# Substitutions in an antibody Fv against antibiotic biosynthesis monooxygenase

Target, antibiotic biosynthesis monooxygenase: MFIVHVDFDVAPQDRPHALAVLRMEVEDVRALPGCRSFAPYPDPANPSRISIVHEWETTEAFAAYAASEAFARSGEELRPLMTAPPSSRRFDATLIEDRA

Starting Fv, with heavy (H:) and light (L:) chains each numbered sequentially: VH: DVQLQESGPSLVKPSQTLSLTCSVTGDSISNRIWSWIRKFPGNRLEYMGYVDFNGKTYYNPSLKSRISITRDTSKNQYYLDLNSVTTEDTATYYCANYGLAYWGQGTLVTVSA VL: DIVLTQSPATLSVTPGNSVSLSCRASQSVSIFLHWYQQKSHESPRLLIKYASTRMSGIPSRFRGRGRGTRFRLSINSVETEDFGMYFCQQSKTQLRTFGGGTKLEIK

Computed backbone of the complex, before any changes:
């Protein structure tokens, strides 16, 4: 399983808009082949921070997302709002347990 | 505010290359994805393609390999070249951002012998 | 290509009356359907993005709705400044496509 954590900052007054942009893409991203999850979150302790946690079956599935229209649409809206370049941490992970 | 303005010749002969410039003010062109659109006589709009943050392009398949979109970040301009034009390429050409929220005023290009 | 079919092609209305314009997509575009107004000798003006989100400065008499393949733009109490062409446009795919337009004209 391929896991990606994306983190970036916007001005605090822009965060509601940035989250709305990401929310509009969620359905399309989750429908992409190999997408296991895609979830944007505000950081409750840092009013500027947005984090995106997403999980892909393969690195190829993630690469297809990075080339997707959903990525391009959100990137065009979000990049002007970012106060610094986003960070992207990527993990090759094995599911140990899935408890309900 | 982001503003866009098209410039270039209004008349091009068949088989030549149509070349247009879009000048952008109010933002750096490195920060957005930039589009070309054209409107034919009879009000049909056609998306032509874009150039992204990194200079990578996408072109409408109907324009095949006739189209080229490039940019010059130092001049804050991006460009359209359409090769081997015919009278069917007569249209008003618009530059716009990717979200098609900011448009230039449009420039009519007539292809005629 | 995703084909957008707009109807009617022409809509004649007396100012003060309300109208509804239709846009149908050949396959689902989810909410990625946008509405534009274009008056003579002007560039297209984005009115509604993402099916229902009004752009800043657009009067509340303009309302969009729909999802998937069927979309409508409503204009309540049409004003004289509203006459012109209306286009729908989809951004579900890299290849953006436009509807053929509806001409809104004075009756």
């Amino acid at each position: 399983m391929f896991i990606v954590h994306v983190d970036f900052d916007v001005a605090p007054q822009d965060r509601p808009h940035a989250l709305a942009v990401l929310r509009m893409e969620v359905e399309d991203v989750r429908a992409l082949p190999g997408c296991r999850s895609f979830a944007p979150y505000p950081d409750p302790a840092n009013p500027s921070r947005i984090s995106i946690v997403h999980e892909w079956e393969t690195t190829e599935a993630f690469a297809a997302y990075a080339a997707s229209e959903a990525f391009a649409r959100s990137g065009e809206e979000l990049r002007p709002l970012m106060t610094a370049p986003p960070s992207s941490r990527r993990f090759d992970a094995t599911l140990i347990e899935d408890r309900a | 505010d982001v503003q866009l303005q098209e410039s270039g010749p209004s008349l091009v002969k068949p088989s030549q290359t149509l070349s247009l410039t879009c000048s952008v003010t109010g933002d750096s062109i490195s920060n957005r994805i930039w589009s070309w659109i054209r409107k034919f006589p009879g009000n049909r709009l056609e998306y032509m393609g874009y150039v992204d943050f990194n200079g990578k392009t996408y072109y409408n398949p109907s324009l095949k390999s006739r189209i080229s979109i490039t940019r010059d970040t130092s001049k804050n301009q991006y460009y359209l070249d359409l090769n081997s034009v015919t009278t069917e390429d007569t249209a008003t050409y618009y530059c716009a951002n990717y979200g098609l929220a900011y448009w230039g005023q449009g420039t009519l290009v007539t292809v005629s012998a | 290509d995703i084909v957008l079919t707009q109807s009617p092609a022409t809509l004649s209305v007396t100012p003060g009356n309300s109208v509804s314009l239709s846009c149908r997509a050949s396959q689902s575009v989810s909410i990625f359907l946008h509405w534009y107004q274009q008056k003579s000798h002007e560039s297209p003006r984005l009115l509604i993005k993402y099916a229902s989100t009004r752009m800043s400065g657009i009067p509340s008499r303009f309302r969009g709705r729909g999802r998937g393949t069927r979309f409508r733009l409503s204009i309540n109490s049409v004003e004289t400044e509203d006459f012109g062409m209306y286009f729908c446009q989809q951004s579900k795919t890299q290849l953006r496509t436009f509807g053929g337009g509806t001409k809104l004209e004075i009756k």

All structures and binding outcomes here are computed predictions, not measurements.

## H:Y98E

With H:Y98E in place, the binder is predicted to underperform the starting design, which remains the parent sequence. H:Tyr98, in CDR-H3, hydrogen-bonds to target Glu69 and packs against Ala72, Arg73 and Glu76. The variant cannot be placed reliably on the target, plausibly because its new carboxylate would be repelled by those glutamates.

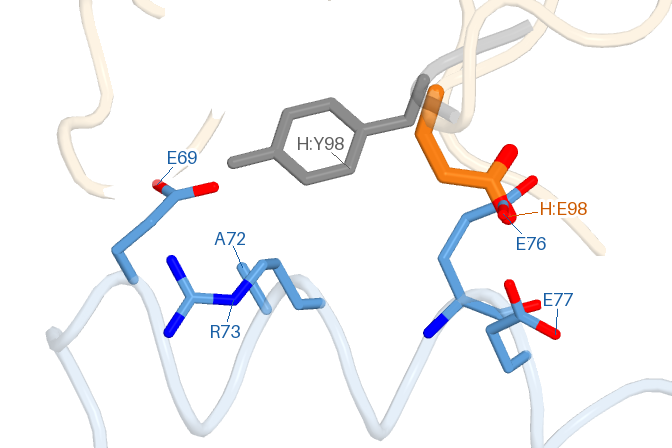
H:Y98E overlaid on the parent's pose near target Glu69, Arg73 and Glu76, with the old side chain gray, the new one orange and target residues blue. Dashes in these pictures mark polar contacts in a single prediction; the text counts only contacts that most of the models share.

## H:I33Y

The H:I33Y variant's affinity is estimated to be higher than the parent's, and the substitution is carried forward. Both side chains at this CDR-H1 position rest on target Ala72. The broader ring may cover that small helical residue better, though no new partner accounts for the gain.

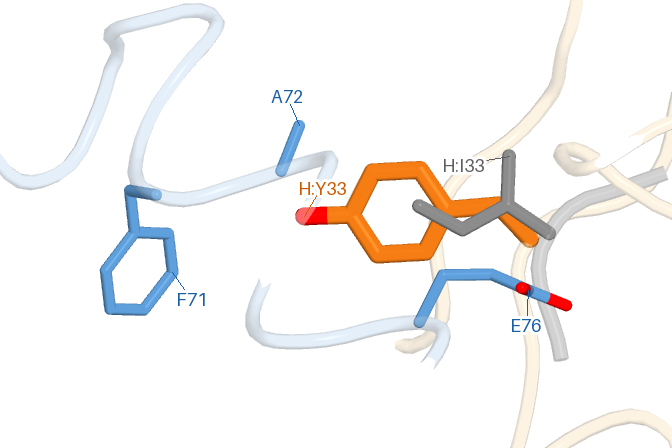
H:I33Y beside target Phe71, Ala72 and Glu76.

## H:S30Q + L:Y50W

H:S30Q + L:Y50W greatly weakens predicted binding and is dropped. H:Ser30 only grazes target Arg79, whereas L:Tyr50, in CDR-L2, packs against Met24 and Glu77 and hydrogen-bonds to the latter. Tryptophan is bulkier and lacks the hydroxyl, making it the likelier culprit, but the variant has no dependable pose and neither substitution is tested alone.

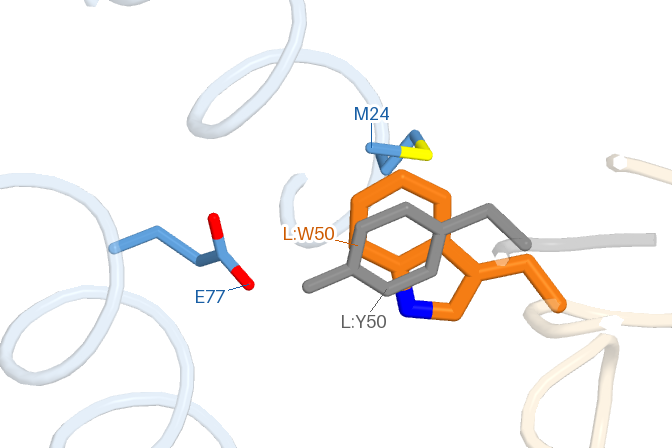
L:Y50W with target Met24 and Glu77.

## H:G99E + L:F32M + L:S91L

The H:G99E + L:F32M + L:S91L change badly hurts modelled binding and is discarded, leaving no trustworthy pose. In the parent, H:Gly99 skims target Glu76, L:Phe32 packs on Glu25 and Arg73, and the L:Ser91 backbone hydrogen-bonds to Arg73. Charge repulsion, loss of the ring and crowding near Arg73 could each contribute.

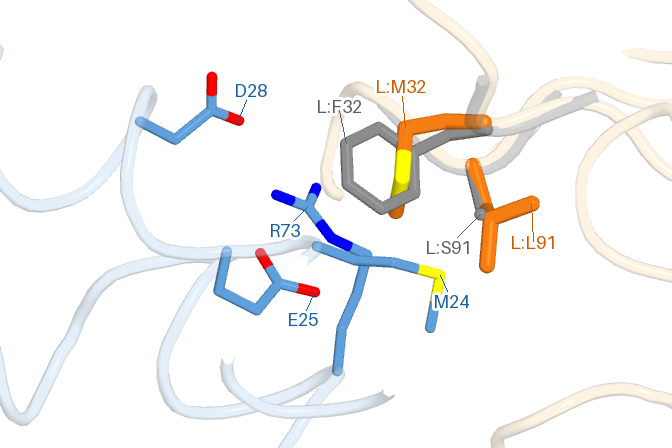
L:F32M + L:S91L overlaid on the parent's pose near target Met24, Glu25, Asp28 and Arg73.

## H:Y98P + H:L100G + L:I31P

With H:Y98P + H:L100G + L:I31P, the binder is expected to outperform the parent sequence, and it becomes the new parent. H:Pro98 keeps only the tyrosine's packing on target Glu76, L:Pro31 gives up the isoleucine's contact with Met24, and H:100 has no stable contact before or after. H:Tyr33 now reaches Glu76, while H:Arg32 loses its salt bridge there.

These contacts do not explain the gain. The prolines and glycine may favor better-fitting loop shapes, but none can be credited individually.

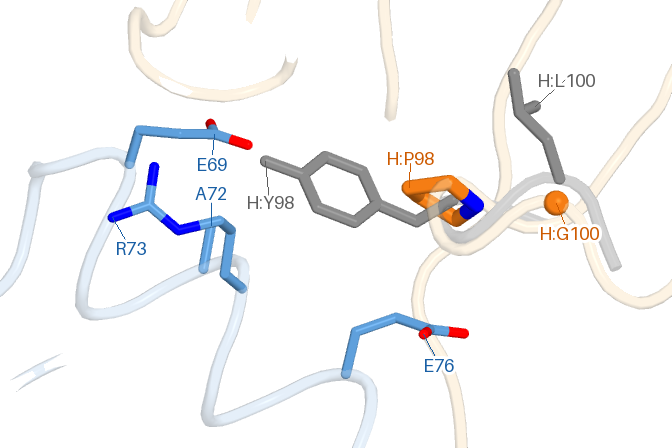
H:Y98P + H:L100G near target Glu69, Ala72, Arg73 and Glu76.

## H:Y50G + H:N97L + L:S91A

Affinity for H:Y50G + H:N97L + L:S91A is estimated to be lower than the parent's, so the variant is set aside. H:Gly50 loses the tyrosine's faint contacts with target Glu69 and Ala72, and H:Leu97 loses the asparagine's hydrogen bond to Glu76. L:Ala91 retains the backbone bond to Arg73, which points tentatively to the heavy-chain substitutions.

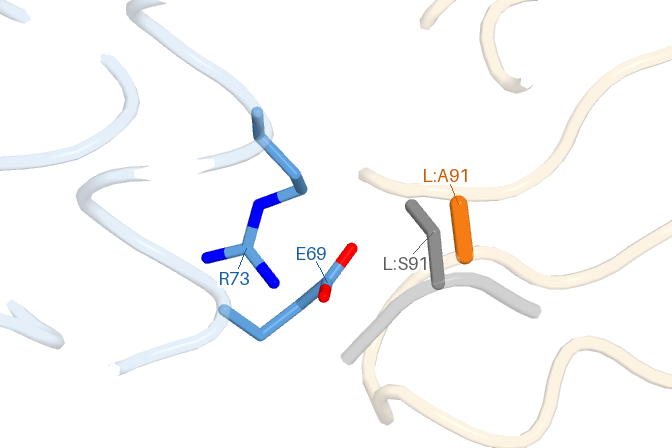
L:S91A with target Glu69 and Arg73.

## H:Y50I

H:Y50I leaves predicted binding about as it is and is not adopted. The light touch of this CDR-H2 residue on target Glu69 and Ala72 disappears. Glu76 loses its hydrogen bond from H:Asn97 but gains a salt bridge from L:Arg96, which may compensate. The ring at H:50 appears dispensable in this parent.

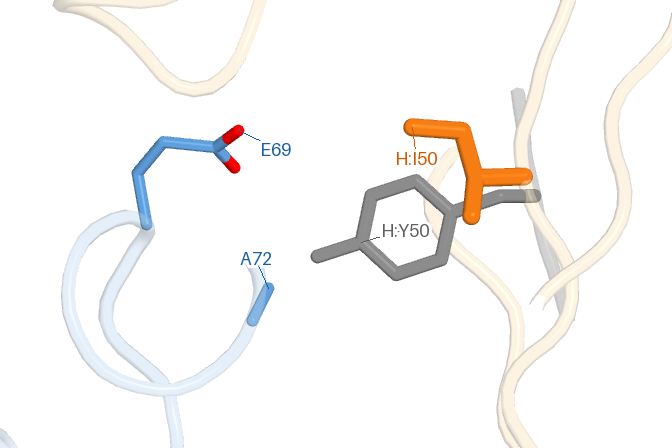
H:Y50I near target Glu69 and Ala72.

## H:R32K + H:N97R + L:Y50E

The H:R32K + H:N97R + L:Y50E change severely hurts computed binding and is dropped. In the parent, H:Arg32 packs on target Pro80, H:Asn97 hydrogen-bonds to Glu76, and L:Tyr50 lies against Met24. The variant yields no reliable pose. Trading that ring for an acid near Glu77 looks unfavorable, although the long arginine at H:97 may also fit poorly.

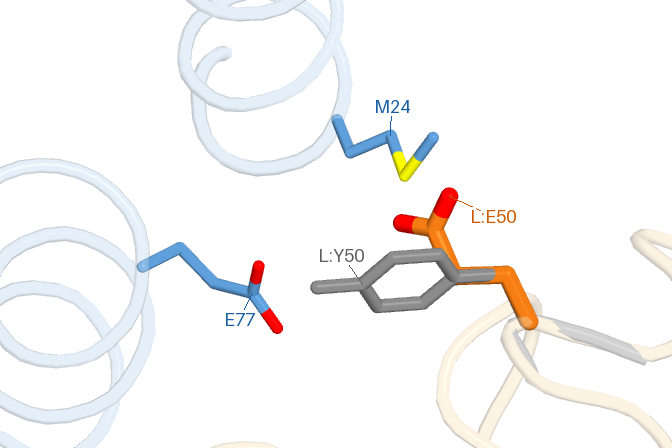
L:Y50E overlaid on the parent's pose beside target Met24 and Glu77.

## H:S30T + H:F53S

With H:S30T + H:F53S, the binder is predicted to outperform the parent, and both substitutions are kept. H:Thr30 picks up a faint contact with target Arg79, while H:Ser53 merely brushes the arginine that the phenylalanine packed against. H:Asn31 gains a hydrogen bond to Arg79, and the H:Gly99 backbone gains one to Glu76. Removing the ring may let the heavy-chain loops settle closer, though the two effects cannot be separated.

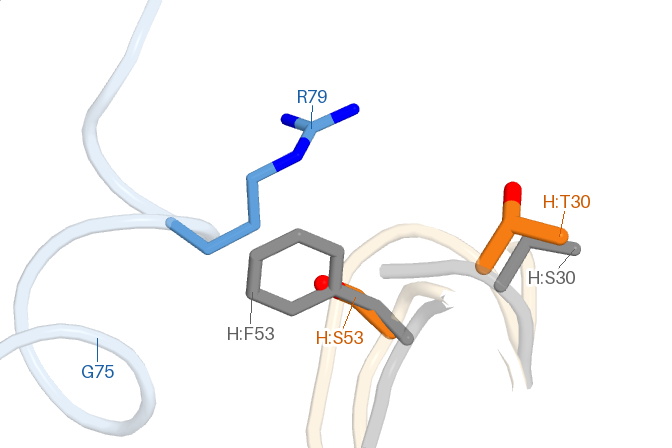
H:S30T + H:F53S with target Gly75 and Arg79.

## L:T93E

The L:T93E variant's affinity is estimated to be close to the parent's, and the threonine stays. Either side chain only skims target Glu69 and Arg73. This CDR-L3 position is probably too peripheral for an added charge to matter.

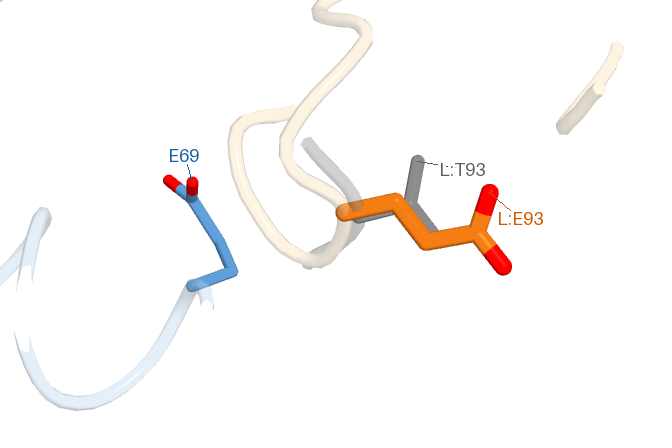
L:T93E near target Glu69.

## H:P98H + L:K92F

H:P98H + L:K92F weakens modelled binding and is not retained. H:His98 still packs on target Glu76 and adds a hydrogen bond to Glu69. L:Phe92 keeps the backbone bond to Arg73 but cannot form the lysine's salt bridge to Asp28, and the packing that L:Pro31 makes on Met24 in this parent also goes. The missing charge pair is a plausible cause, though the histidine may share the blame.

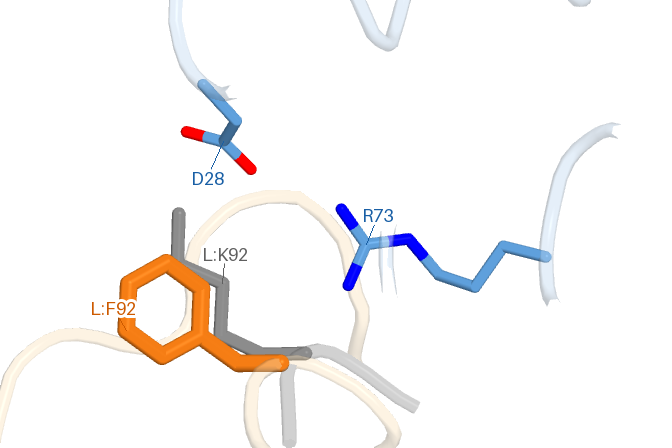
L:K92F with target Asp28 and Arg73.

## L:L95P

The L:L95P change helps predicted binding and joins the parent sequence. Neither residue touches the target steadily, so the effect seems indirect: proline may hold CDR-L3 in a shape that presents its neighbors well. L:Gln94 gains a hydrogen bond to target Glu69, L:Arg96 packs against the same glutamate, and H:Tyr50 settles on Ala72. The gain comes even though H:Asn97 loses its bond to Glu76 and L:Pro31 leaves Met24.

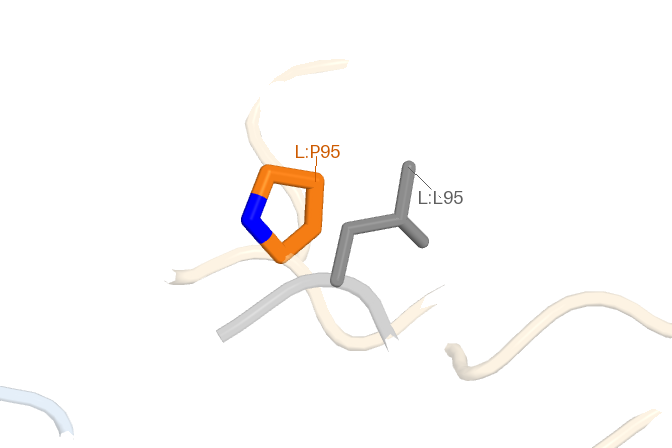
L:L95P, with no target residue near enough to be drawn.

## H:T30W + H:G99N

With H:T30W + H:G99N, the binder is expected to underperform the parent, which is unchanged. H:Trp30 loses the threonine's slight contact with target Arg79. H:Asn99 keeps the backbone bond to Glu76 and adds packing there, so the contacts offer little explanation. The loop may need glycine's conformational freedom, or the tryptophan may be poorly accommodated.

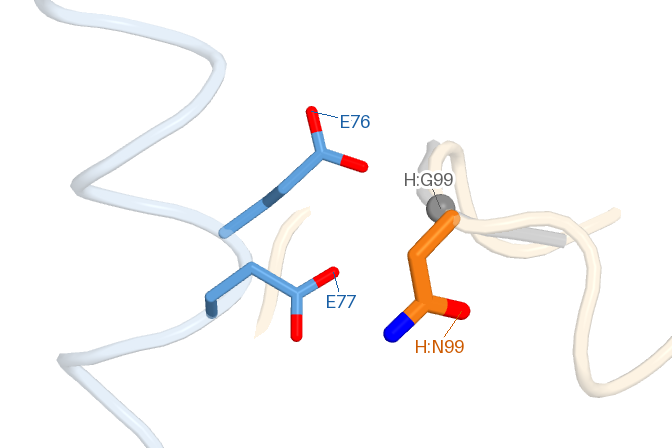
H:G99N beside target Glu76 and Glu77.

## H:T30E + L:K92S

The H:T30E + L:K92S variant's estimated affinity is lower than the parent's, and it is discarded. H:Glu30 grazes target Arg79 as threonine does, without forming a salt bridge. L:Ser92 preserves the backbone bond to Arg73 but loses the charge pair with Asp28, again suggesting that the lysine matters.

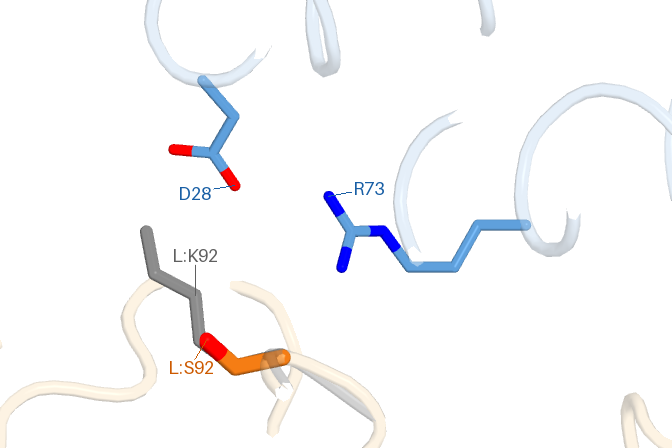
L:K92S with target Asp28 and Arg73.

## L:K92W

L:K92W weakens predicted binding, so the lysine stays. Tryptophan packs on target Asp28 and Arg73 and keeps the backbone bond, but the salt bridge to Asp28 is gone. At Glu76, the L:Arg96 salt bridge gives way to a hydrogen bond from H:Asn97. This substitution isolates L:92, and suggests that extra packing cannot replace the positive charge.

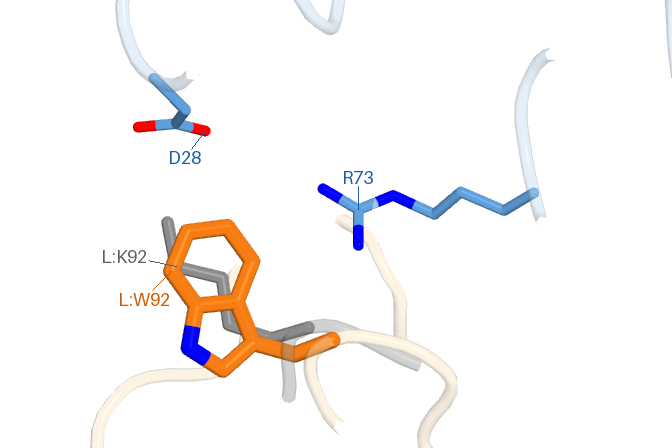
L:K92W with target Asp28 and Arg73.

## H:Y33S

The H:Y33S change hurts computed binding and is dropped. H:Tyr33 spans target Ala72, Gly75 and Glu76, whereas serine barely reaches Glu76. H:Tyr50 gains a hydrogen bond to Glu69 and H:Tyr58 packs on Ala72, but these apparently do not make up for the ring. Alanine and glycine leave a flat patch on the helix that a broad side chain can cover.

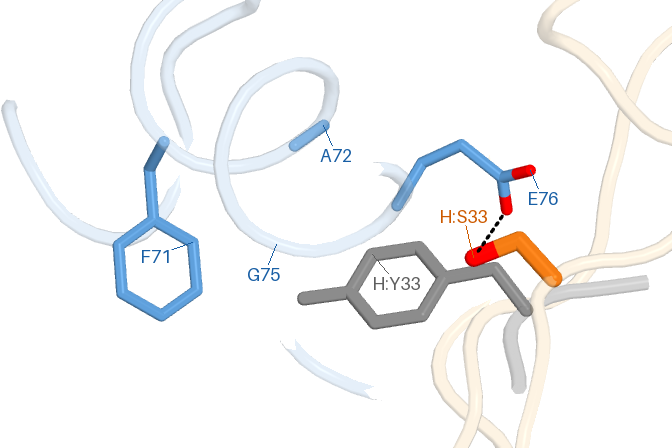
H:Y33S with target Phe71, Ala72, Gly75 and Glu76.

## The resulting design

The best design carries H:S30T + H:I33Y + H:F53S + H:Y98P + H:L100G + L:I31P + L:L95P. It has a confidently modelled interface and is predicted to bind far better than the starting Fv.

Its sequence: VH: DVQLQESGPSLVKPSQTLSLTCSVTGDSITNRYWSWIRKFPGNRLEYMGYVDSNGKTYYNPSLKSRISITRDTSKNQYYLDLNSVTTEDTATYYCANPGGAYWGQGTLVTVSA VL: DIVLTQSPATLSVTPGNSVSLSCRASQSVSPFLHWYQQKSHESPRLLIKYASTRMSGIPSRFRGRGRGTRFRLSINSVETEDFGMYFCQQSKTQPRTFGGGTKLEIK

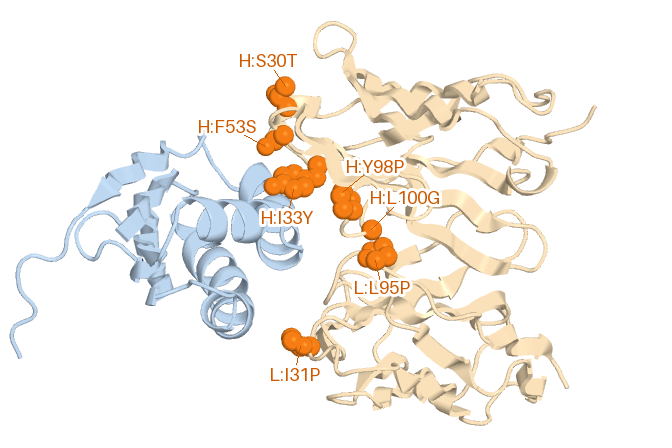
The whole final complex, with the target pale blue, the binder pale orange and side chains that differ from the start as orange spheres.

## What the predictions favor against this target

The site is helical and largely acidic, and the predictions favor cationic and polar partners for its carboxylates. L:Lys92 pairs with target Asp28, and every variant replacing it fares worse. L:Arg96 bridges Glu69 and Glu76, L:Gln94 hydrogen-bonds to Glu69, and framework L:Lys49 pairs with Glu77, though these residues are never varied. Backbone bonds run from L:Ser91 and L:Lys92 to Arg73, and from H:Gly99 to Glu76.

The best-supported aromatic is H:Tyr33, over target Ala72, Gly75 and Glu76, where it beats both isoleucine and serine. L:Tyr50 on Met24 and Glu77, and L:Phe32 on Met24, Glu25 and Arg73, also look worth keeping, although their replacements always come with other substitutions.

Loop shape appears to matter too. Proline is favored at L:95, while H:Pro98, H:Gly100 and L:Pro31 are supported only as a set. Near target Arg79, the predictions prefer the small polar pair H:Thr30 and H:Ser53.

They disfavor an acid at H:98, a small residue at H:33 and an uncharged one at L:92. With less certainty, they also argue against acids at H:99 and L:50, and against giving up H:Gly99 for extra packing.